# Tuning a minibinder against a DinB-like protein

The target is a DinB-like domain-containing protein from an unclassified Chloroflexota bacterium. Its binding site spans histidine-bearing helices, a pair of strands and neighbouring loops. The binder is a helical miniprotein of 82 residues.

Target sequence: MPHPSETQDQILTRYAAGPDRVTSAINGLDDTQLDLTLSADSWSIRQLIHHIADGDYLWKEFLLRAAGEPEREFSLEWYWCLPQDEWVKRWSYAEREVSHSLALLIANRQHTLALLRQVPWLWERCLLIPTRQGGQERVTVGEVVEMQARHVEGHVEDIQKIRQAHRI

Starting binder: FKLYVAELAFEVFRAVGSDEDRAVRAARKELKRFFGPHSHFTPELLRRVYRQYRRLRALGSVDARNLDPEVLRELGRAANRF

Co-folded model of the target and the binder:
């Protein structure tokens, strides 16, 4: 792959910073301000926070399965088979307070960092993700961790854009 | 995961056919519906994917693994919103 590689330590630094970036991004907001959006067709800050936490949690299973037995199949097809807006409704993201999702994100990230520190060989372990065409894609734990770091970074940007648009 | 995203785009392209603008708009709509409104599926990215899809189809081997690796990586990053 010609892409210049980020080191494991660089990725882990980004990953570890994620929860603090989320809490800083909502600092000073009251509960009603969490329901602000950029548009009627986009998610609120509240919905983004729940989405961040649940995504981080769902992908944790990948790490645990890879630690237990690598090279097995891993799928989130039960989740990918519906549009994300449907899960936003079904999991009541517009209605729930954010405190428990924030606690989950913090705990999940700390747990993952401790696991990776104690089990350094886990970083390179792969699972096989089914494709839509009947094949399989080899994905490493390191790729999942980087993906989750980027996921938080991107949605923190989305939260910041909402705040800027509303001048808060 | 990036292959899953590319294969979904290919399914939409196949359904729409030879009109590039219509195929790109349809794929962008479907991908944003599934991966959320904050996903980064730009018309420019999807136009690049569509043109490669048409080349692969002309060669008789429509396989998402044969996309330019950079384009495939960009698709995965555009969808990486969960």

Every structure and binding outcome here is computed, not measured. Each candidate mutates the best binder so far, called the template, and is compared with it.

## Candidate 1: Glu11→Gln/His38→Arg

The binder's Glu11 forms a salt bridge with target Arg132, while its His38 nestles against target Trp43, Leu48 and Asp158. What is the predicted verdict?

Result: Strongly detrimental. No reliable bound structure emerges. Losing the charge pair or fitting a long arginine into the histidine's niche could be responsible.

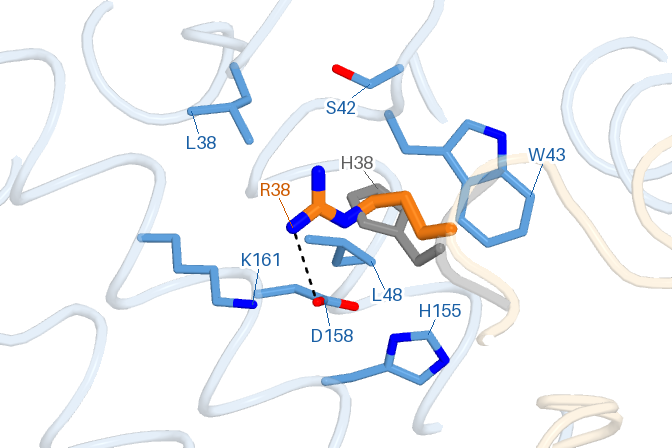
His38→Arg near target Trp43, Leu48 and Asp158, with the old side chain gray, the new one orange and target residues blue. Each close-up shows one of several predicted models, with close polar atoms joined by dashes; the text goes by what most predictions agree on, which may be fewer bonds.

## Candidate 2: Phe1→Met/Asn80→Asp

Phe1 rests on target Trp80, and Asn80 hydrogen-bonds to the backbone of target Met147. Do these mutations make the modelled binder stickier?

Result: Yes, stickier, and this becomes the template. Met1 keeps the tryptophan contact, while Asp80 only grazes target His151. Elsewhere, binder Arg77 gains a salt bridge to target Glu146, so the benefit may be indirect.

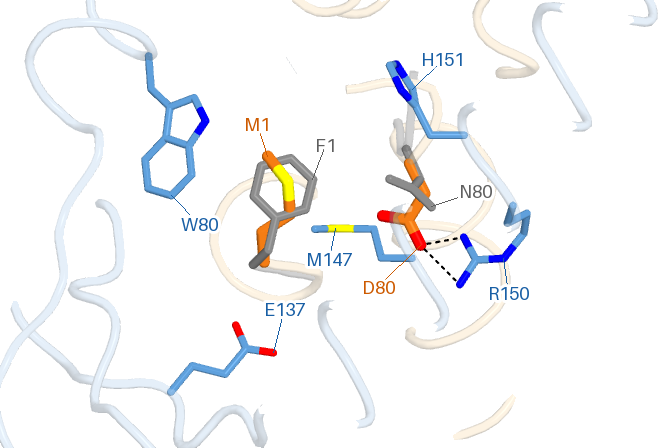
Asn80→Asp/Phe1→Met with target Trp80, Met147 and His151.

## Candidate 3: Arg33→Leu/Asp80→Gly

Arg33 leans on target Pro83, and Asp80 lies at the edge of target His151. Is the expected effect on affinity enhancing, neutral or detrimental?

Result: Detrimental, by a wide margin. Both local contacts persist, but binder Met1 leaves target Trp80. Glycine may loosen the binder's tail, though the contacts do not settle the cause.

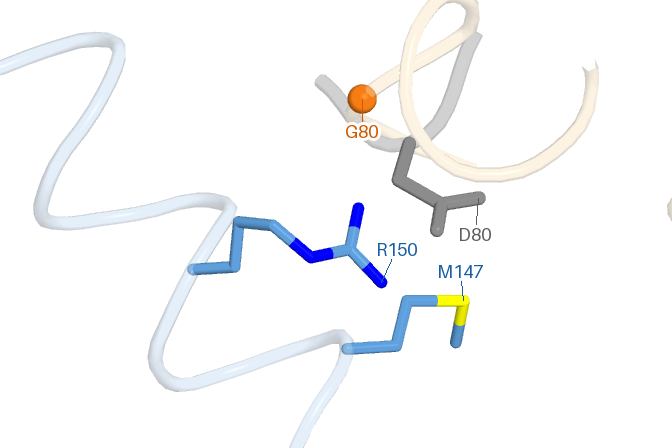
Asp80→Gly near target Met147 and Arg150.

## Candidate 4: Tyr4→Trp/Gly36→Asn/His38→Tyr/Phe82→Gln

Tyr4 hydrogen-bonds to target Arg132, Gly36 skims target Trp43, and His38 sits against it. Phe82 fills a target pocket that includes Leu58, Trp59 and Tyr79. How does the modelled bound state respond?

Result: It is essentially unaltered, so the template stays. Trp4 drops the hydrogen bond and Gln82 the pocket packing, but Asn36 and Gln82 both bond to target Gln84. Tyr38 preserves the histidine's contacts. Gains and losses may cancel.

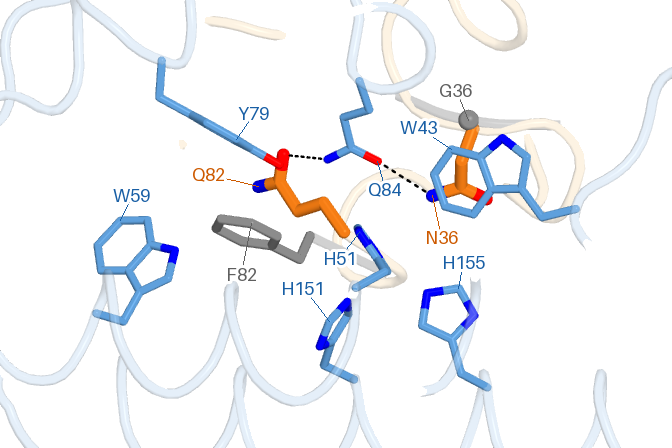
Phe82→Gln/Gly36→Asn with target Trp43, His51, Trp59 and Gln84.

## Candidate 5: Leu3→Glu/Phe34→Tyr

Leu3 lies against target Thr131 and Glu137, and Phe34 covers target Leu82 and Pro83. Is this variant predicted to outperform the template?

Result: No, it underperforms. Tyr34 makes the same contacts, but Glu3 puts a negative charge beside target Glu137, making repulsion a plausible cause.

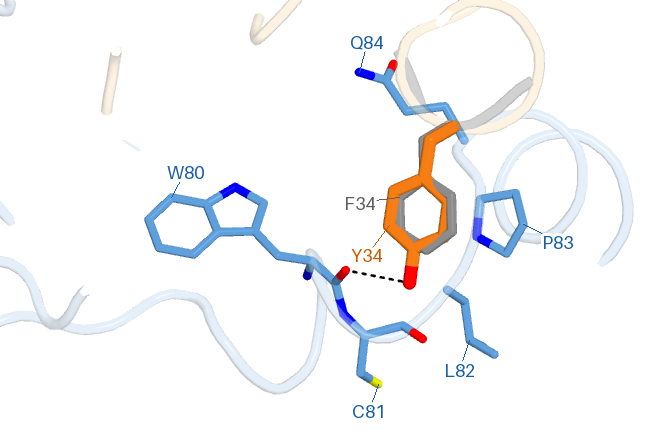
Phe34→Tyr beside target Leu82, Pro83 and Gln84.

## Candidate 6: Met1→Ile/Asp80→Asn

Met1 touches target Trp80, and Asp80 brushes target His151. Can this variant out-bind the template in the model?

Result: No, it falls short. Ile1 retains the tryptophan contact, and Asn80 only skirts target Arg150 and nearby histidines. A neutral amide may suit that patch less well than a carboxylate.

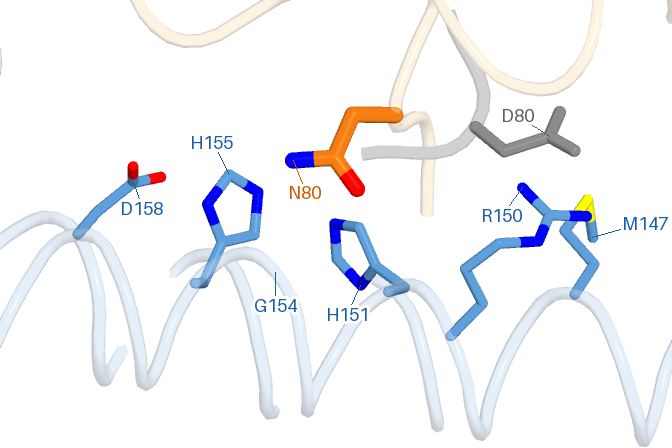
Asp80→Asn near target Arg150, His151 and His155.

## Candidate 7: Phe34→Ser/Asp80→Asn

Besides covering target Leu82 and Pro83, Phe34 makes a backbone hydrogen bond with target Gln84. Asp80 has its light contact with target His151. What is the computed verdict?

Result: Detrimental. Little Ser34 gives up both packing and bond, and Asn80 again makes only glancing contacts. Either change could account for the decline.

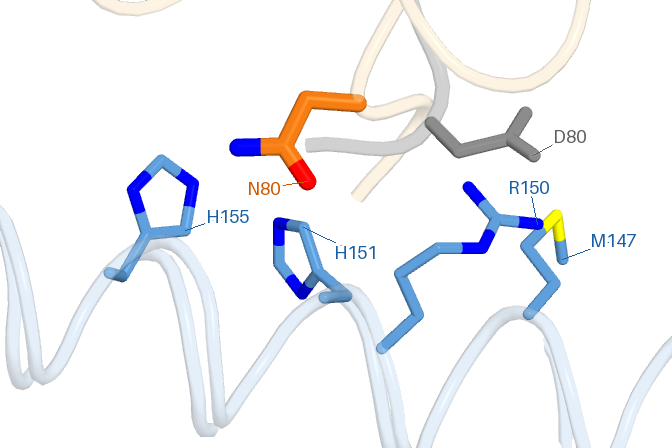
Asp80→Asn with target Met147, Arg150, His151 and His155.

## Candidate 8: Gly36→Trp/Arg77→Gln

Gly36 sits lightly by target Trp43 and Gln84. Arg77 pairs with target Glu146 but also lies near positively charged target Arg150. Is the variant expected to be stickier?

Result: No, far less sticky. Trp36 presses on target Ser42 and Trp43, while binder His38 loses its hold on Trp43 and Leu48, suggesting crowding. Gln77 also forfeits the salt bridge.

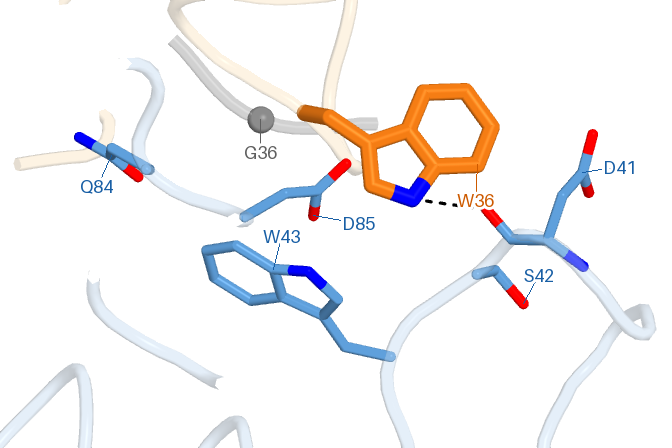
Gly36→Trp beside target Ser42, Trp43 and Gln84.

## Candidate 9: Leu8→Met/Arg33→Tyr/Phe34→Trp/Arg81→Gln

Leu8 contacts target Arg132, Arg33 and Phe34 share target Pro83, and Arg81 has no consistent partner. How should the predicted effect on affinity be classed?

Result: Enhancing, and all four mutations enter the template. Met8 and Tyr33 keep the old contacts, Trp34 extends to target Cys81, and the backbone of Gln81 bonds to target His51 and His151. Broader aromatic coverage may help, though no mutation is tested alone.

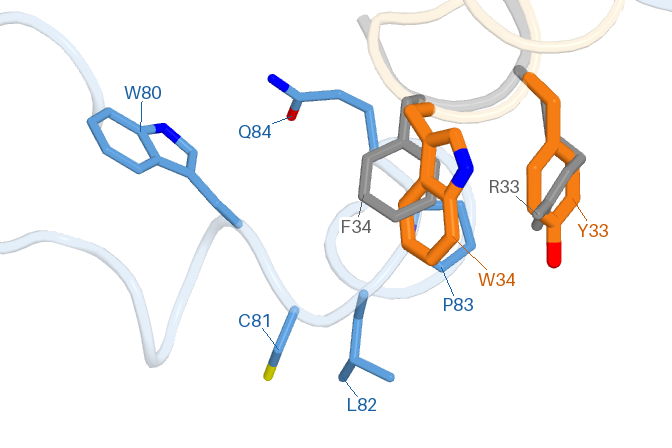
Phe34→Trp/Arg33→Tyr over target Cys81, Leu82 and Pro83.

## Candidate 10: Leu3→Trp/Arg65→Gln

Leu3 meets the target's strands at Thr131 and Glu137, and Arg65 hydrogen-bonds to the backbone of target Gln136. What happens to the computed bound state?

Result: It is about as stable as before, and the template is kept. Trp3 adds contact with Gln136 while Gln65 lets go of it, perhaps an even trade.

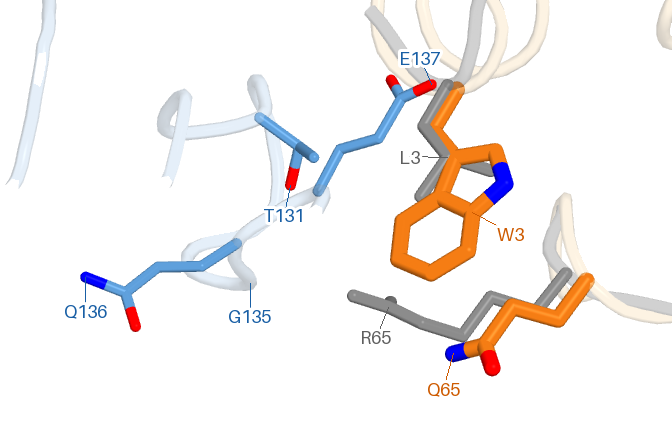
Leu3→Trp/Arg65→Gln with target Thr131, Gln136 and Glu137.

## Candidate 11: Lys2→Arg/Glu11→Phe

Lys2 bonds through its backbone to target Glu137, and Glu11 pairs with target Arg132. Does the variant outperform the template in predicted binding?

Result: No, it does worse. Arg2 gains salt bridges to target Glu137 and Glu143, but Phe11 finds no lasting contact and binder Tyr4 loses its bond to Arg132. Weakening the network around that arginine probably outweighs the gains.

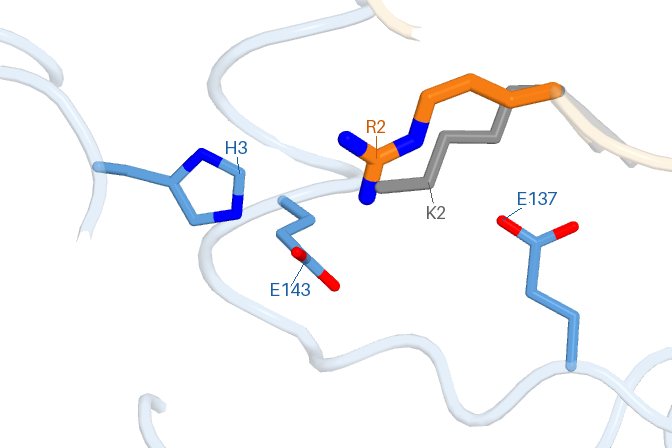
Lys2→Arg near target Glu137 and Glu143.

## Candidate 12: Met1→His/Tyr33→Val/Gly36→Asn/Pro37→Met

Met1 and Tyr33 rest on target Trp80 and Pro83, respectively. Gly36 grazes target Trp43, and Pro37 fits against target Ser42 and Trp43. Can this variant be expected to out-bind the template?

Result: No, it falls far short. His1 shifts to target Val139, and Val33 and Met37 scarcely reach the target. Asn36 bonds to target Gln84 again, apparently too little to offset packing lost in three places.

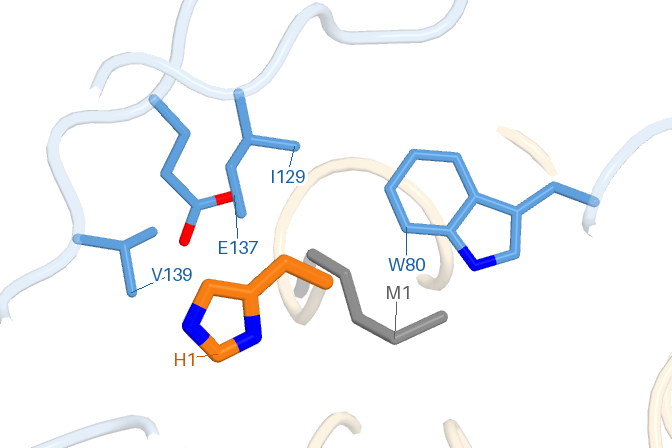
Met1→His with target Trp80, Glu137 and Val139.

## Candidate 13: Arg77→Glu/Phe82→Leu

Arg77 lies between an attractive target Glu146 and a repulsive target Arg150. Phe82 occupies the pocket by target Leu58, Trp59 and Tyr79. What is the model's verdict?

Result: Beneficial, making this the template. Glu77 gives up the salt bridge but contacts Arg150 without the charge conflict. Leu82 holds target Gly55, Leu58 and Tyr79, and binder Met1 now reaches target Trp59 and Ile129. Charge relief and repacking may both contribute.

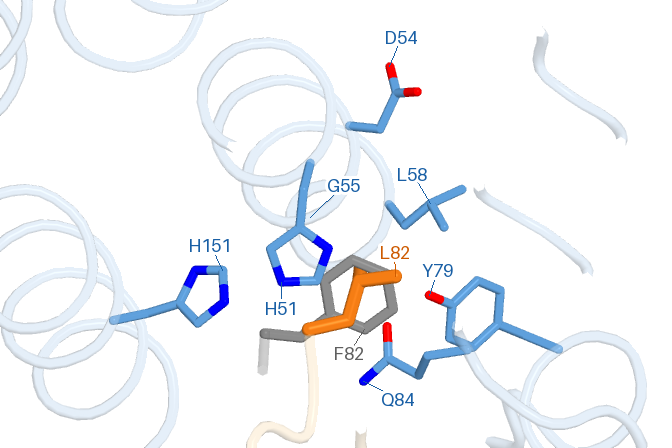
Phe82→Leu among target Gly55, Leu58 and Tyr79.

## Candidate 14: Pro37→Ser/Leu82→Thr

Pro37 sits against target Ser42 and Trp43, and Leu82 against target Leu58 and Tyr79. Do these mutations make the binder stickier in the model?

Result: No, much less sticky, with no dependable binding pose. Serine may relax a loop that proline stiffens, and threonine may be too short for the pocket.

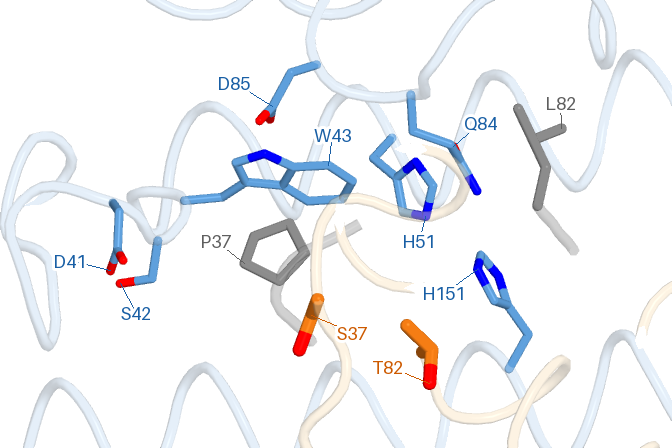
Leu82→Thr/Pro37→Ser laid onto the template's pose, with target Ser42, Trp43, His51 and His151.

## Candidate 15: Tyr4→Ile/Phe35→Ile/Arg65→Phe/Glu77→Tyr

Tyr4, Phe35 and Arg65 hydrogen-bond to target Arg132, Gln84 and Gln136, respectively, and Glu77 touches target Arg150. Is affinity predicted to rise, hold or fall?

Result: It falls sharply. Ile35 keeps its backbone bond, but Ile4 and Phe65 lose their hydrogen bonds, and Tyr77 removes the negative charge beside Arg150. Binder His38 also loses contacts, so the damage may be spread out.

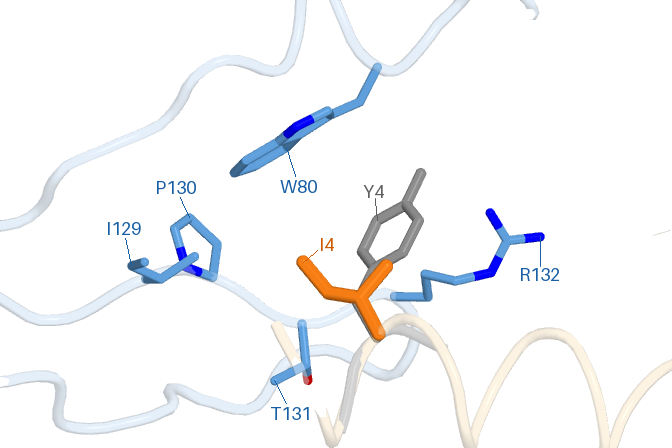
Tyr4→Ile between target Trp80 and Arg132.

## Candidate 16: Phe35→Gln/His38→Ile

The backbone of Phe35 bonds to target Gln84. His38 touches target Leu48 and hydrogen-bonds to target Trp43 and Asp158. How is the predicted bound state affected?

Result: It is severely destabilised, and the model finds no convincing placement. Isoleucine lacks the histidine's flat, hydrogen-bonding ring, though the change at 35 could matter too.

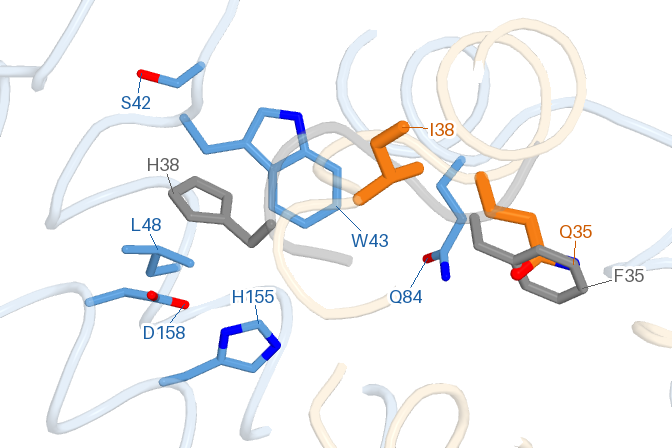
His38→Ile/Phe35→Gln laid onto the template's pose, with target Trp43, Leu48, Gln84 and Asp158.

## What the target wants

The best design is candidate 13, which also carries the mutations of candidates 2 and 9. It is predicted to bind far better than the starting design, with a confidently modelled interface.

Final binder: MKLYVAEMAFEVFRAVGSDEDRAVRAARKELKYWFGPHSHFTPELLRRVYRQYRRLRALGSVDARNLDPEVLRELGEAADQL

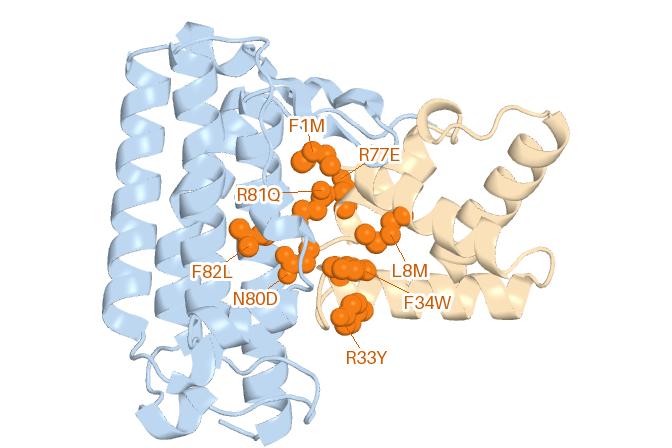
The final complex, with the target pale blue, the binder pale orange and side chains that differ from the start shown as orange spheres.

Because mutations always came in groups, single-position preferences are inferences. Along the binder's first helix, the predictions favor an uncharged, hydrophobic residue at 3 and a polar network of Tyr4, Glu7 and Glu11 around target Arg132. In the middle, they favor aromatics at 33 and 34 over target Pro83, proline at 37, and histidine or perhaps tyrosine at 38 against target Trp43.

Near the tail, they favor Glu77 beside target Arg150, and Asp80, which in the final model hydrogen-bonds to target His51, His151 and His155. Leu82 and Met1 supply flexible hydrophobic packing around target Leu58 and Trp59.

The predictions argue against an acid at 3, a bulky group at 36, small side chains at 33 or 34, and giving up Pro37, the ring at 38 or the carboxylates at 11 and 80.